The binder here is a nanobody, and its target is a DUF1858 domain-containing protein from Desulfobacterales. The surface it covers combines a greasy patch with a charged rim. On the target, I19, C41, C42, L45 and F46 supply most of the nonpolar contact, while E26, E51, R23 and K30 supply charge around it.

Target sequence: MNSIKQNDITPDMTVLDIIGKYRETEAVFKRYDAAAGECICCNALFETVKEISEKYEIDLQEILRDLHSAISGPG

Starting binder sequence: QVQLQESGGGLVQAGGSLRLSCAASGTTFIIIAAGWYRQAPGKERELVAGISVSGGTRYADSVKGRFTISRDNAKNTVYLQMNSLKPEDTAVYYCAVYVRFRGDPGSSYAYWGQGTQVTVSS

The two are predicted to dock like this:
């Protein structure tokens, strides 16, 4: 049986873990590049979502919501 | 597509060294980042070491000072030098790469190797 993909993203996963499992999430990180001032997928691939939230002053709950929405469909 | 070939694993006595290699081949691409993960029986997969296109590196605390990640961009190959090996380092090691294809600069893809066993005997 195939596993379900909803709620599979946690704050302790690295950016690479997430985009490697769910390719559609790359677009989410790209939307945050302006806020970060740099390409997150280029410069922070091995940092966790929690770490990039702290590093770039991105709201953790907001980015997690966006990531889950990307793999679950539009809300 | 990209294919990964891992090599360099095996059986080694504690205190020994191994060098893992991960050669990426396929259609024209550049490696944006690469890393090594490991998974021991009964444990969760963990990042061991990572290296980005900018040259930044990251290591798990348990391997700092003992392992070194490096890359050879001309050969599209990533290496993990593992020194002072301990029985706790016993695991299957997976190479991971994040690539961008020349014909599709707006998209990137993650690829994983099939794993190579490292066994450290006491």
């Amino acid at each position: 049986m195939n596993s379900i993909k909803q709620n599979d993203i946690t704050p302790d996963m690295t950016v690479l873990d997430i985009i490697g499992k769910y390719r559609e999430t790359e677009a989410v990180f790209k939307r945050y590049d302006a806020a970060a001032g740099e390409c997150i997928c280029c410069n922070a691939l091995f940092e966790t979502v929690k770490e990039i939230s702290e590093k770039y002053e991105i709201d953790l709950q907001e980015i997690l919501r966006d990531l889950h929405s990307a793999i679950s469909g539009p809300g | 597509q990209v294919q990964l070939q891992e090599s360099g694993g095996g059986l080694v006595q504690a205190g020994g060294s191994l060098r893992l290699s991960c050669a990426a081949s396929g259609t024209t691409f550049i490696i944006i980042a690469a890393g090594w993960y490991r998974q021991a029986p009964g444990k969760e997969r963990e990042l061991v070491a990572g290296i980005s296109v900018s040259g930044g590196t990251r290591y798990a605390d348990s391997v700092k000072g003992r392992f070194t990640i490096s890359r050879d961009n001309a050969k599209n190959t990533v290496y993990l030098q593992m020194n002072s090996l301990k029985p706790e380092d016993t695991a299957v090691y997976y190479c991971a790469v994040y690539v961008r294809f020349r014909g599709d600069p707006g998209s990137s893809y993650a690829y994983w190797g099939q794993g190579t066993q490292v066994t450290v005997s006491s």

Residues are numbered sequentially along each chain. In the starting model, Y98 of the binder's CDR3 packs on target I19, C41 and L45 and hydrogen-bonds to E26. CDR1 contributes I32 on C42 and A33 on L45 and F46. From the framework, Y37 meets L16, T14 and D17, and L47 meets F46. R58 in CDR2 reaches F46 and E51, and in CDR3 Y109 packs on R23 while the backbone of G106 hydrogen-bonds to K30.

Every rise, fall or lack of change described below is calculated, as are the structures; none is measured. Whether any of these designs binds in reality is unknown. Each trial alters the baseline, meaning the best design so far, and its edits are kept only if the result is predicted to be better.

### Trial 1: R58K

R58 sits in CDR2. Its side chain hydrogen-bonds to the backbone of target F46, packs on that residue, and forms a salt bridge with E51. The edit swaps one basic side chain for another.

Put simply, R58K is predicted to make this binder stick to the target just as before, and the baseline stays as it was. K58 cannot be placed reliably in the model, so its contacts are uncertain. The retained positive charge, near acidic E51, may be why little changes.

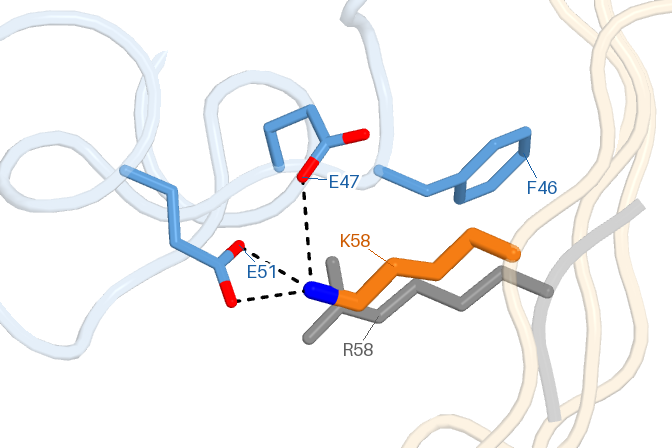
Close-up of R58K, with the old side chain in gray, the new one in orange and target residues F46, E47 and E51 in blue. In every panel, a dashed line is a polar contact in that particular model; the text counts only contacts that most of the models share.

### Trial 2: V53S, R58K, S107G

This trial repeats R58K and adds two edits. V53 in CDR2 only grazes target C42, and S107 in CDR3 only grazes K30. R58 has the contacts described above.

Together, V53S, R58K and S107G are predicted to make probably no difference to binding, and the baseline is unchanged. In this model K58 packs on F46 and E47 and forms salt bridges with E47 and E51. S53 lightly touches C42 and N43, G107 lightly touches R23, and the backbone of S108 gains a hydrogen bond to R23. Lysine's positive charge plausibly suits this acidic pair, though the extra contacts bring no predicted gain.

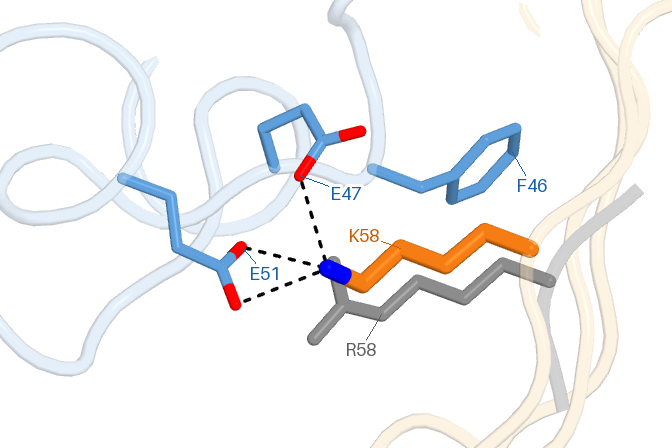
Close-up of R58K in the triple edit, with target residues F46, E47 and E51.

### Trial 3: I32Y, G35E, S108P

I32 in CDR1 packs on target C42. G35, also in CDR1, lightly touches F46, and S108 in CDR3 lightly touches E26.

The combination of I32Y, G35E and S108P in the binder is expected to lower affinity for the target, so it is dropped. None of the three new side chains has a dependable placement, and the model cannot say which does the harm. One plausible contributor is E35, which would bring a negative charge toward nonpolar F46.

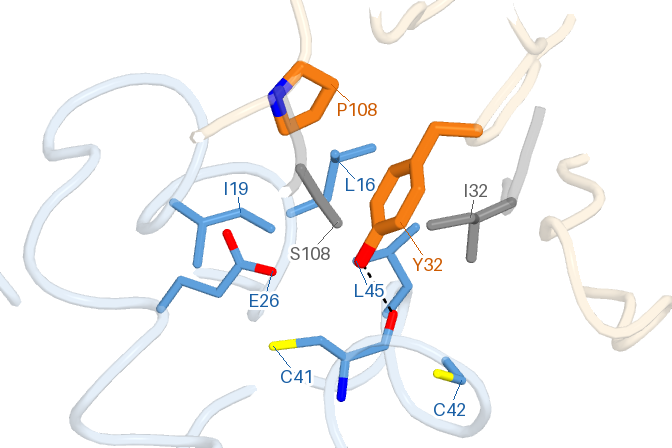
Close-up of I32Y and S108P, with target residues L16, I19, E26, C41, C42 and L45.

### Trial 4: S52A

S52 lies in CDR2 and makes only slight contact with target C42. The edit removes its hydroxyl group.

Should the binder carry S52A, its affinity for the target is predicted to hold steady. The baseline does not change. A52 is not confidently positioned, but the old side chain had little contact to lose, which fits the flat result.

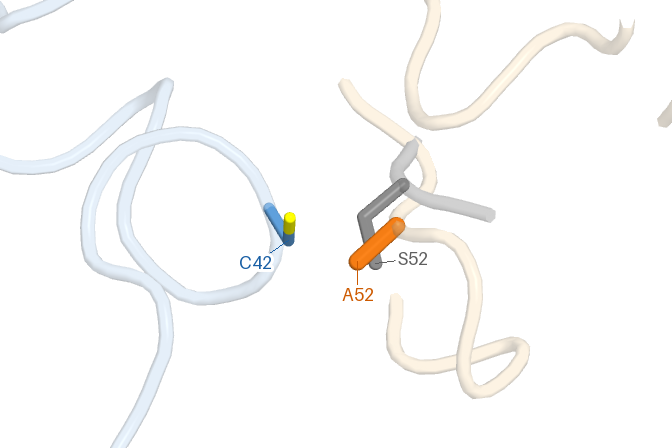
Close-up of S52A, with target residue C42.

### Trial 5: G56R, R58K, A110L

G56 in CDR2 has no steady contact with the target. R58 holds F46 and E51 as before, and A110 in CDR3 just touches L16.

Scoring of G56R, R58K and A110L against the target places the trio above the running best, a predicted improvement, and all three edits enter the baseline. R56 forms a salt bridge with target E38, although it also lies near the like charge of K55. K58 packs on F46 and E47 and pairs with E47 and E51, L110 packs on L16, and S54 gains a hydrogen bond to N43. In exchange, A33 loses its packing on F46, and Y37 loses its hydrogen bonds to T14 and D17. New charge pairing and a larger nonpolar side chain at 110 may both help, but the trial does not separate them.

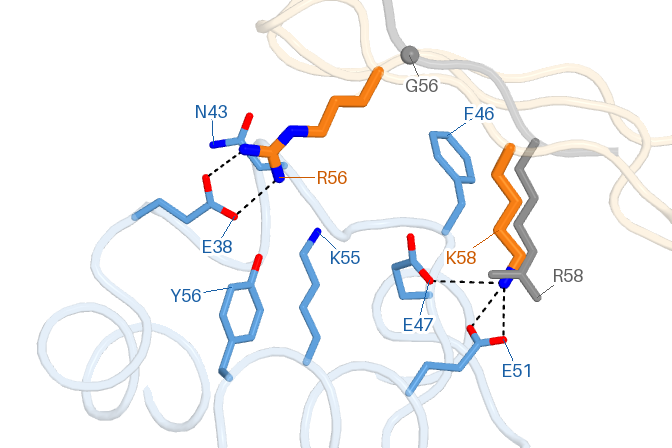
Close-up of G56R and R58K, with target residues E38, N43, F46, E47, E51, K55 and Y56.

### Trial 6: I32R, R100W, S108H

In the current baseline, I32 only grazes target C42. R100 in CDR3 has no steady contact, and S108 hydrogen-bonds to E26.

Put simply, I32R, R100W and S108H together are predicted to make this binder stick to the target more tightly, and all three are carried forward. R32 packs on C42, while W100 still has no steady contact. H108 loses the bond to E26 but forms a backbone hydrogen bond to R23, and K58 loses its salt bridge with E47. These mixed contacts do not explain the gain, and no single edit can claim it.

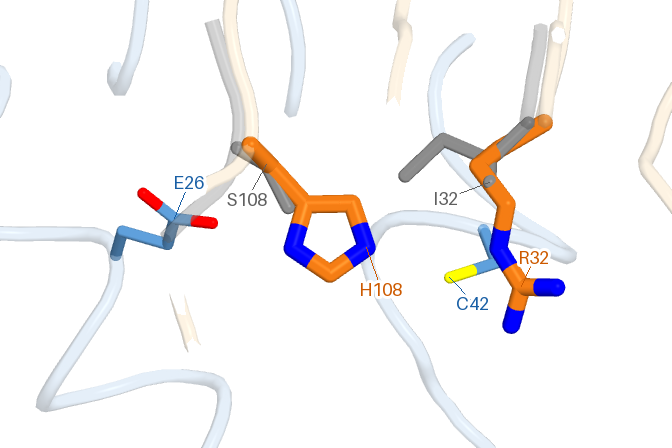
Close-up of I32R and S108H, with target residues E26 and C42.

### Trial 7: H108S

This edit puts serine back at CDR3 position 108, where H108 makes a backbone hydrogen bond to target R23.

H108S is predicted to improve binding, and it joins the baseline. S108 hydrogen-bonds to E26 and K30. W100 now packs on C39 and C42, and the backbone of P105 bonds to K30, while R56 loses its salt bridge with E38 and Y98 its packing on L45. Serine's small, polar side chain plausibly suits this charged spot better than histidine. The result also suggests that S108H was not the source of the previous gain.

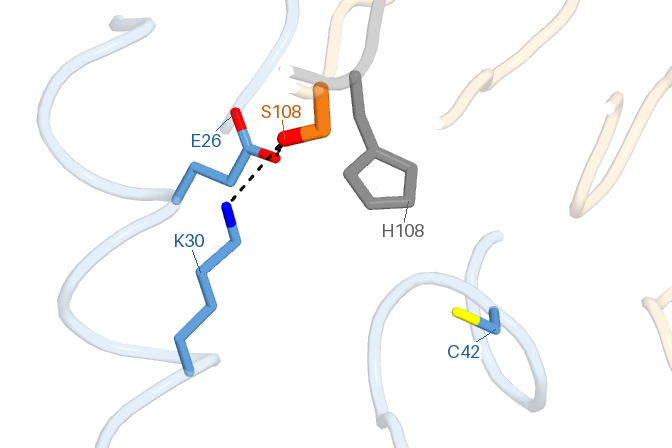
Close-up of H108S, with target residues E26, K30 and C42.

### Trial 8: V53S

V53 in CDR2 now packs on target C42 and shares a backbone-to-backbone hydrogen bond with it.

V53S in the binder is expected to raise affinity for the target, and it is carried forward. S53 keeps both contacts with C42. Nearby, the backbone of S54 gains a hydrogen bond to N43, and R56 regains its salt bridge with E38. A small polar residue may suit this edge better than valine, though the same edit brought no gain as part of trial 2, in a different baseline.

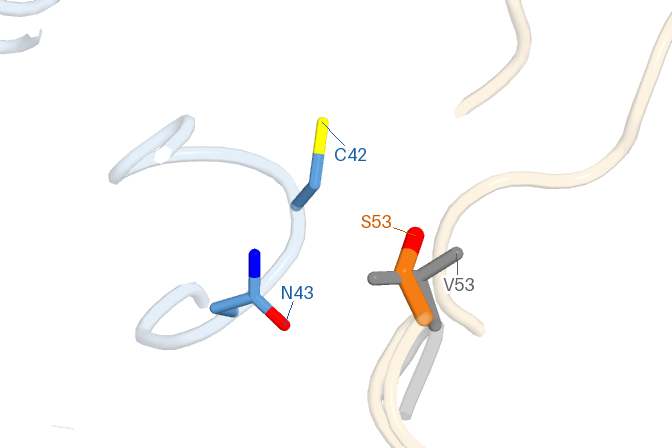
Close-up of V53S, with target residues C42 and N43.

### Trial 9: G35E, S108R, Y109K

G35 lightly touches target F46. S108 hydrogen-bonds to E26 and K30, and Y109, its CDR3 neighbor, packs on R23.

Should the binder carry G35E, S108R and Y109K, its affinity for the target is predicted to fall by a large margin. The edits are dropped. None of the new side chains is placed with confidence. Two added positive charges close to R23 and K30 could cause repulsion, but the share of each edit is unknown.

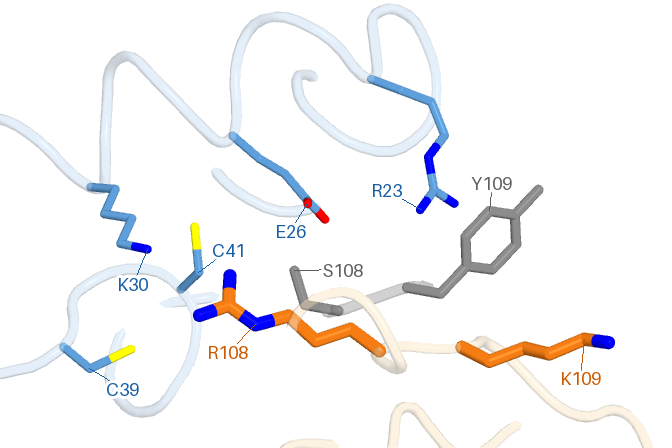
Close-up of S108R and Y109K, with target residues R23, E26, K30, C39 and C41.

### Trial 10: S52A

S52A returns in a changed baseline, where S52 packs on target N43.

Scoring of S52A against the target places it level with the running best, so no change in binding is predicted and the baseline stands. A52 still packs on N43, though R56 loses its salt bridge with E38. The surviving contact suggests that the hydroxyl group matters little here.

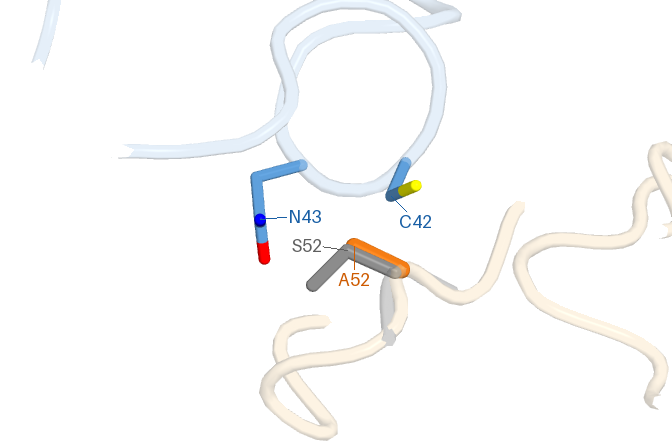
Close-up of S52A, with target residues C42 and N43.

### Trial 11: G50N

G50 in CDR2 lies beside target F46 and touches it only lightly.

Put simply, G50N is predicted to make this binder stick to the target less tightly, and it is not kept. N50 does pack on F46, but K58 loses both its hydrogen bond to the F46 backbone and its salt bridge with E51. The larger side chain may disturb K58, costing more than it adds.

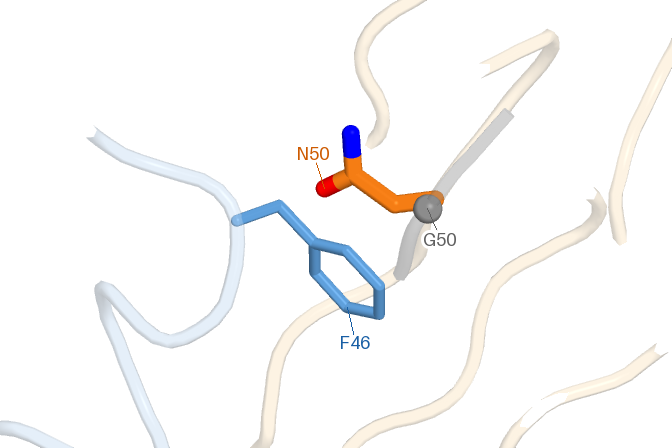
Close-up of G50N, with target residue F46.

### Trial 12: A34M, S52A, S107G

A34 in CDR1 lightly touches target F46, S52 packs on N43, and S107 has no steady contact.

The combination of A34M, S52A and S107G is predicted to impair binding severely, and the baseline is kept. M34 still only skims F46, A52 lightly touches C42 and F46, and G107 lightly touches R23 and E26. S53 loses its packing and backbone bond to C42, and Y37 its packing on F46. Gains elsewhere include A33 on F46, Y98 on L45 and a Y37 hydrogen bond to D17. S52A alone was neutral, so the bulkier M34 is a reasonable suspect, but not an isolated one.

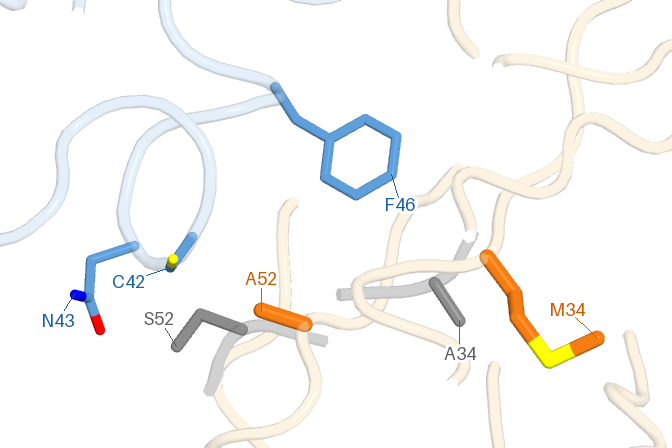
Close-up of A34M and S52A, with target residues C42, N43 and F46.

### Trial 13: I30R, Y98L, S107G

Y98 in CDR3 packs on target I19, E26 and C41 and hydrogen-bonds to E26. I30 in CDR1 and S107 have no steady contacts.

I30R, Y98L and S107G together in the binder are expected to lower affinity for the target greatly, so they are dropped. The whole pose shifts. L98 packs on L16, I19 and L45 but cannot replace tyrosine's hydrogen bond to E26. R30 remains without steady contact, and R32 loses C42. Losing the polar, aromatic side chain at 98 may matter, but the trial does not isolate it.

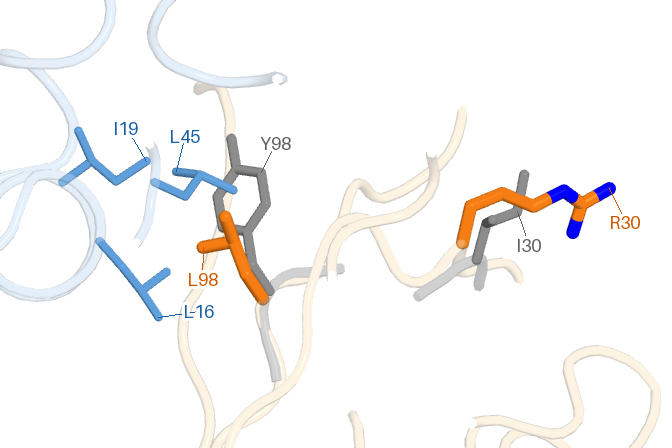
Close-up of I30R and Y98L, with the old binder laid onto the new pose and target residues L16, I19 and L45.

### Trial 14: S107G

Here S107G is tried alone. S107 has no steady contact with the target.

Should the binder carry S107G, its affinity for the target is predicted to hold steady, and the baseline remains. G107 also lacks steady contact, while Y98 gains packing on C42. With little at stake at 107, a neutral result is unsurprising. It also makes S107G an unlikely sole cause of the losses in trials 12 and 13.

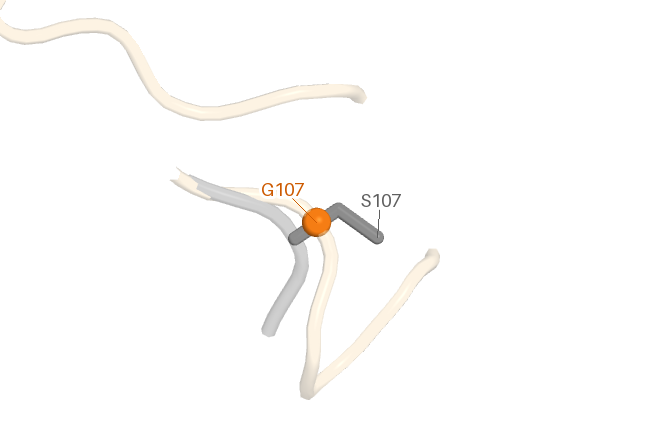
Close-up of S107G, with no target residue close enough to be drawn.

### Trial 15: R32N, I51L, S54N

R32 packs on target C42, I51 in CDR2 skims F46, and the backbone of S54 hydrogen-bonds to N43.

Scoring of R32N, I51L and S54N against the target places the set below the running best, a predicted loss, and it is not kept. N32 still packs on C42, L51 still skims F46, and N54 keeps its backbone bond while adding packing on N43. R56 loses its salt bridge with E38. Removing the positive charge at 32 may contribute, but the mostly preserved contacts do not settle the cause.

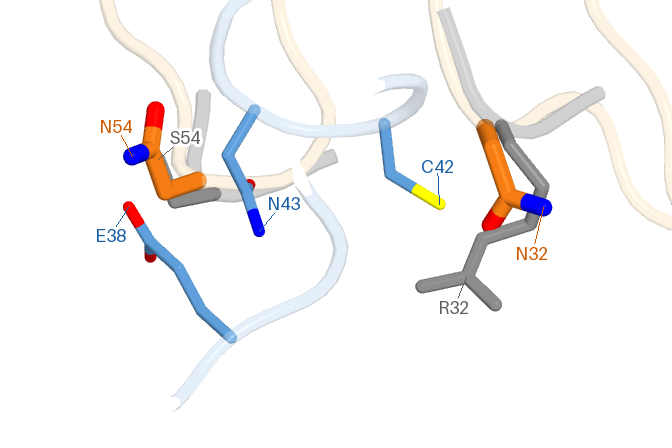
Close-up of R32N and S54N, with target residues E38, C42 and N43.

### Trial 16: R32L, A33Y, G50M

R32 packs on target C42, A33 packs on L45, and G50 skims F46. All three edits fall where the binder lies close to the target.

Put simply, R32L, A33Y and G50M together are predicted to make this binder stick to the target far less tightly. They are dropped. No new side chain has a reliable placement. Added bulk at 33 and 50 may crowd the interface, but the effects cannot be separated.

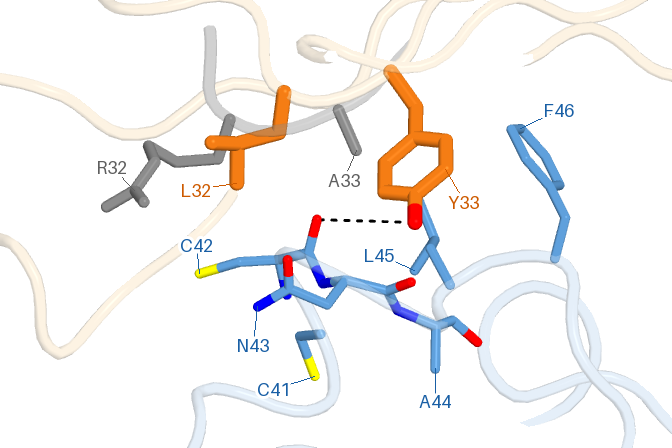
Close-up of R32L and A33Y, with target residues C41, C42, N43, A44, L45 and F46.

### Trial 17: Y98L

Y98L now stands alone, replacing the tyrosine that packs on target I19, E26 and C41 and hydrogen-bonds to E26.

Y98L is predicted to impair binding, and by a large margin, so the baseline is kept. L98 packs on L16, I19 and L45. R32 turns to a salt bridge with E26 and leaves C42, the S108 backbone bonds to E26, and Y37 and S52 lose their packing on F46 and N43. Leucine is nonpolar and lacks tyrosine's hydroxyl group and aromatic ring, which plausibly explains the loss.

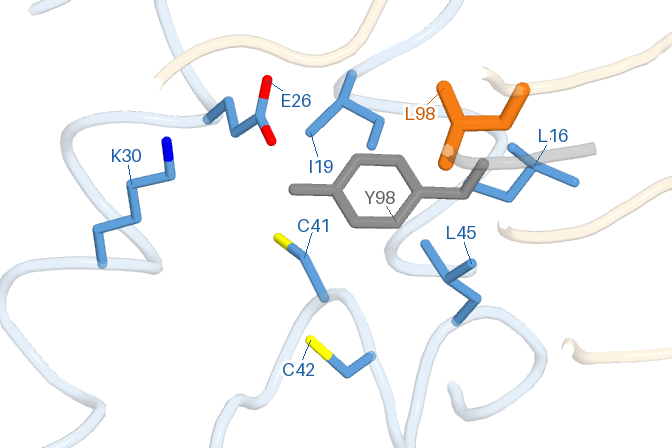
Close-up of Y98L, with target residues L16, I19, E26, K30, C41, C42 and L45.

### Trial 18: S53D, Y98R, L110V

S53 packs on target C42 and shares a backbone hydrogen bond with it. Y98 has the contacts just described, and L110 packs on L16.

S53D, Y98R and L110V together in the binder are expected to lower affinity for the target, and they are not kept. R98 packs on I19, C41 and L45, pairs with E26 and hydrogen-bonds to the C41 backbone. V110 packs on L16, I19 and G20, and K58 gains contact with E47. However, D53 has no steady contact, R32 loses C42, A33 loses L45 and S54 loses N43. The weakened hold around C42 may outweigh the new charge pairing, though no edit can be singled out.

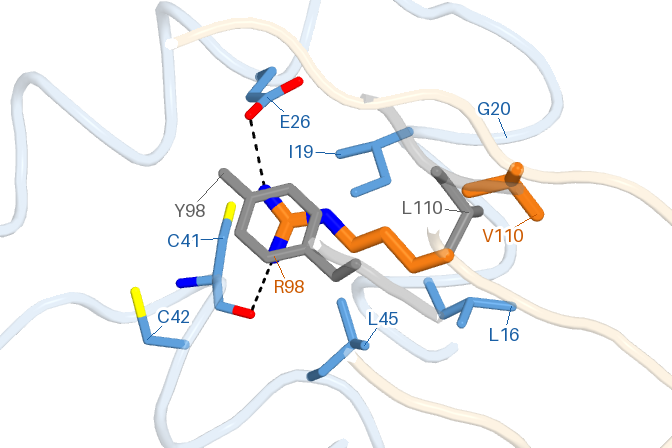
Close-up of Y98R and L110V, with target residues L16, I19, G20, E26, C41, C42 and L45.

### The best design

The best design overall is the baseline set in trial 8. It differs from the start by I32R, V53S, G56R, R58K, R100W and A110L, and its predicted binding is far better. Its modelled interface carries moderate confidence.

Best binder sequence: QVQLQESGGGLVQAGGSLRLSCAASGTTFIIRAAGWYRQAPGKERELVAGISSSGRTKYADSVKGRFTISRDNAKNTVYLQMNSLKPEDTAVYYCAVYVWFRGDPGSSYLYWGQGTQVTVSS

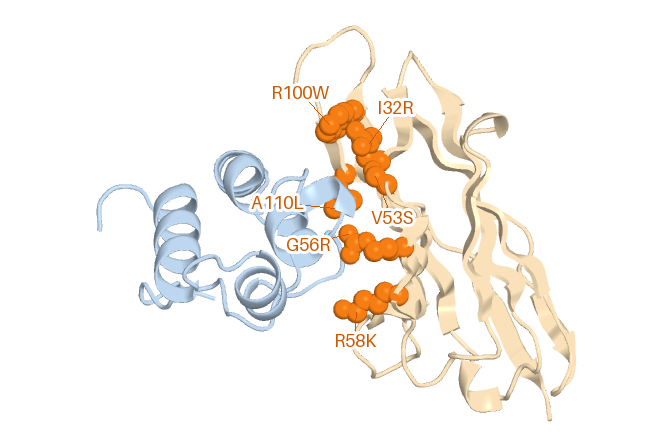
The whole final complex, with the target in pale blue, the binder in pale orange and the side chains that differ from the start as orange spheres.

### What this target wants from a binder

The predictions most clearly favor tyrosine at binder position 98, where an aromatic, polar side chain meets target I19, C41 and E26. Leucine alone is predicted to be costly there, and arginine appears only in a losing combination. Position 108, between E26 and K30, favors small, polar serine over histidine; proline and arginine there occur only in losing sets.

Near C42 and N43, serine at 53 is favored over valine in the later baseline, and aspartate accompanies a loss. Arginine at 32 and tryptophan at 100 arrive together in a gain, so their separate worth is unproven. The same holds for arginine at 56, facing E38, and leucine at 110, against L16. At 58, near E47 and E51, a basic side chain is the safe choice, with lysine and arginine about equal in the original baseline.

Glycine at 50 is best left alone, since asparagine is predicted to hurt and methionine appears in a losing set. Bulk at 33 or 34 and acid at 35 are also suspect, though never tested singly. Positions 52 and 107 tolerate the small changes tried, alanine and glycine respectively, and so offer little leverage.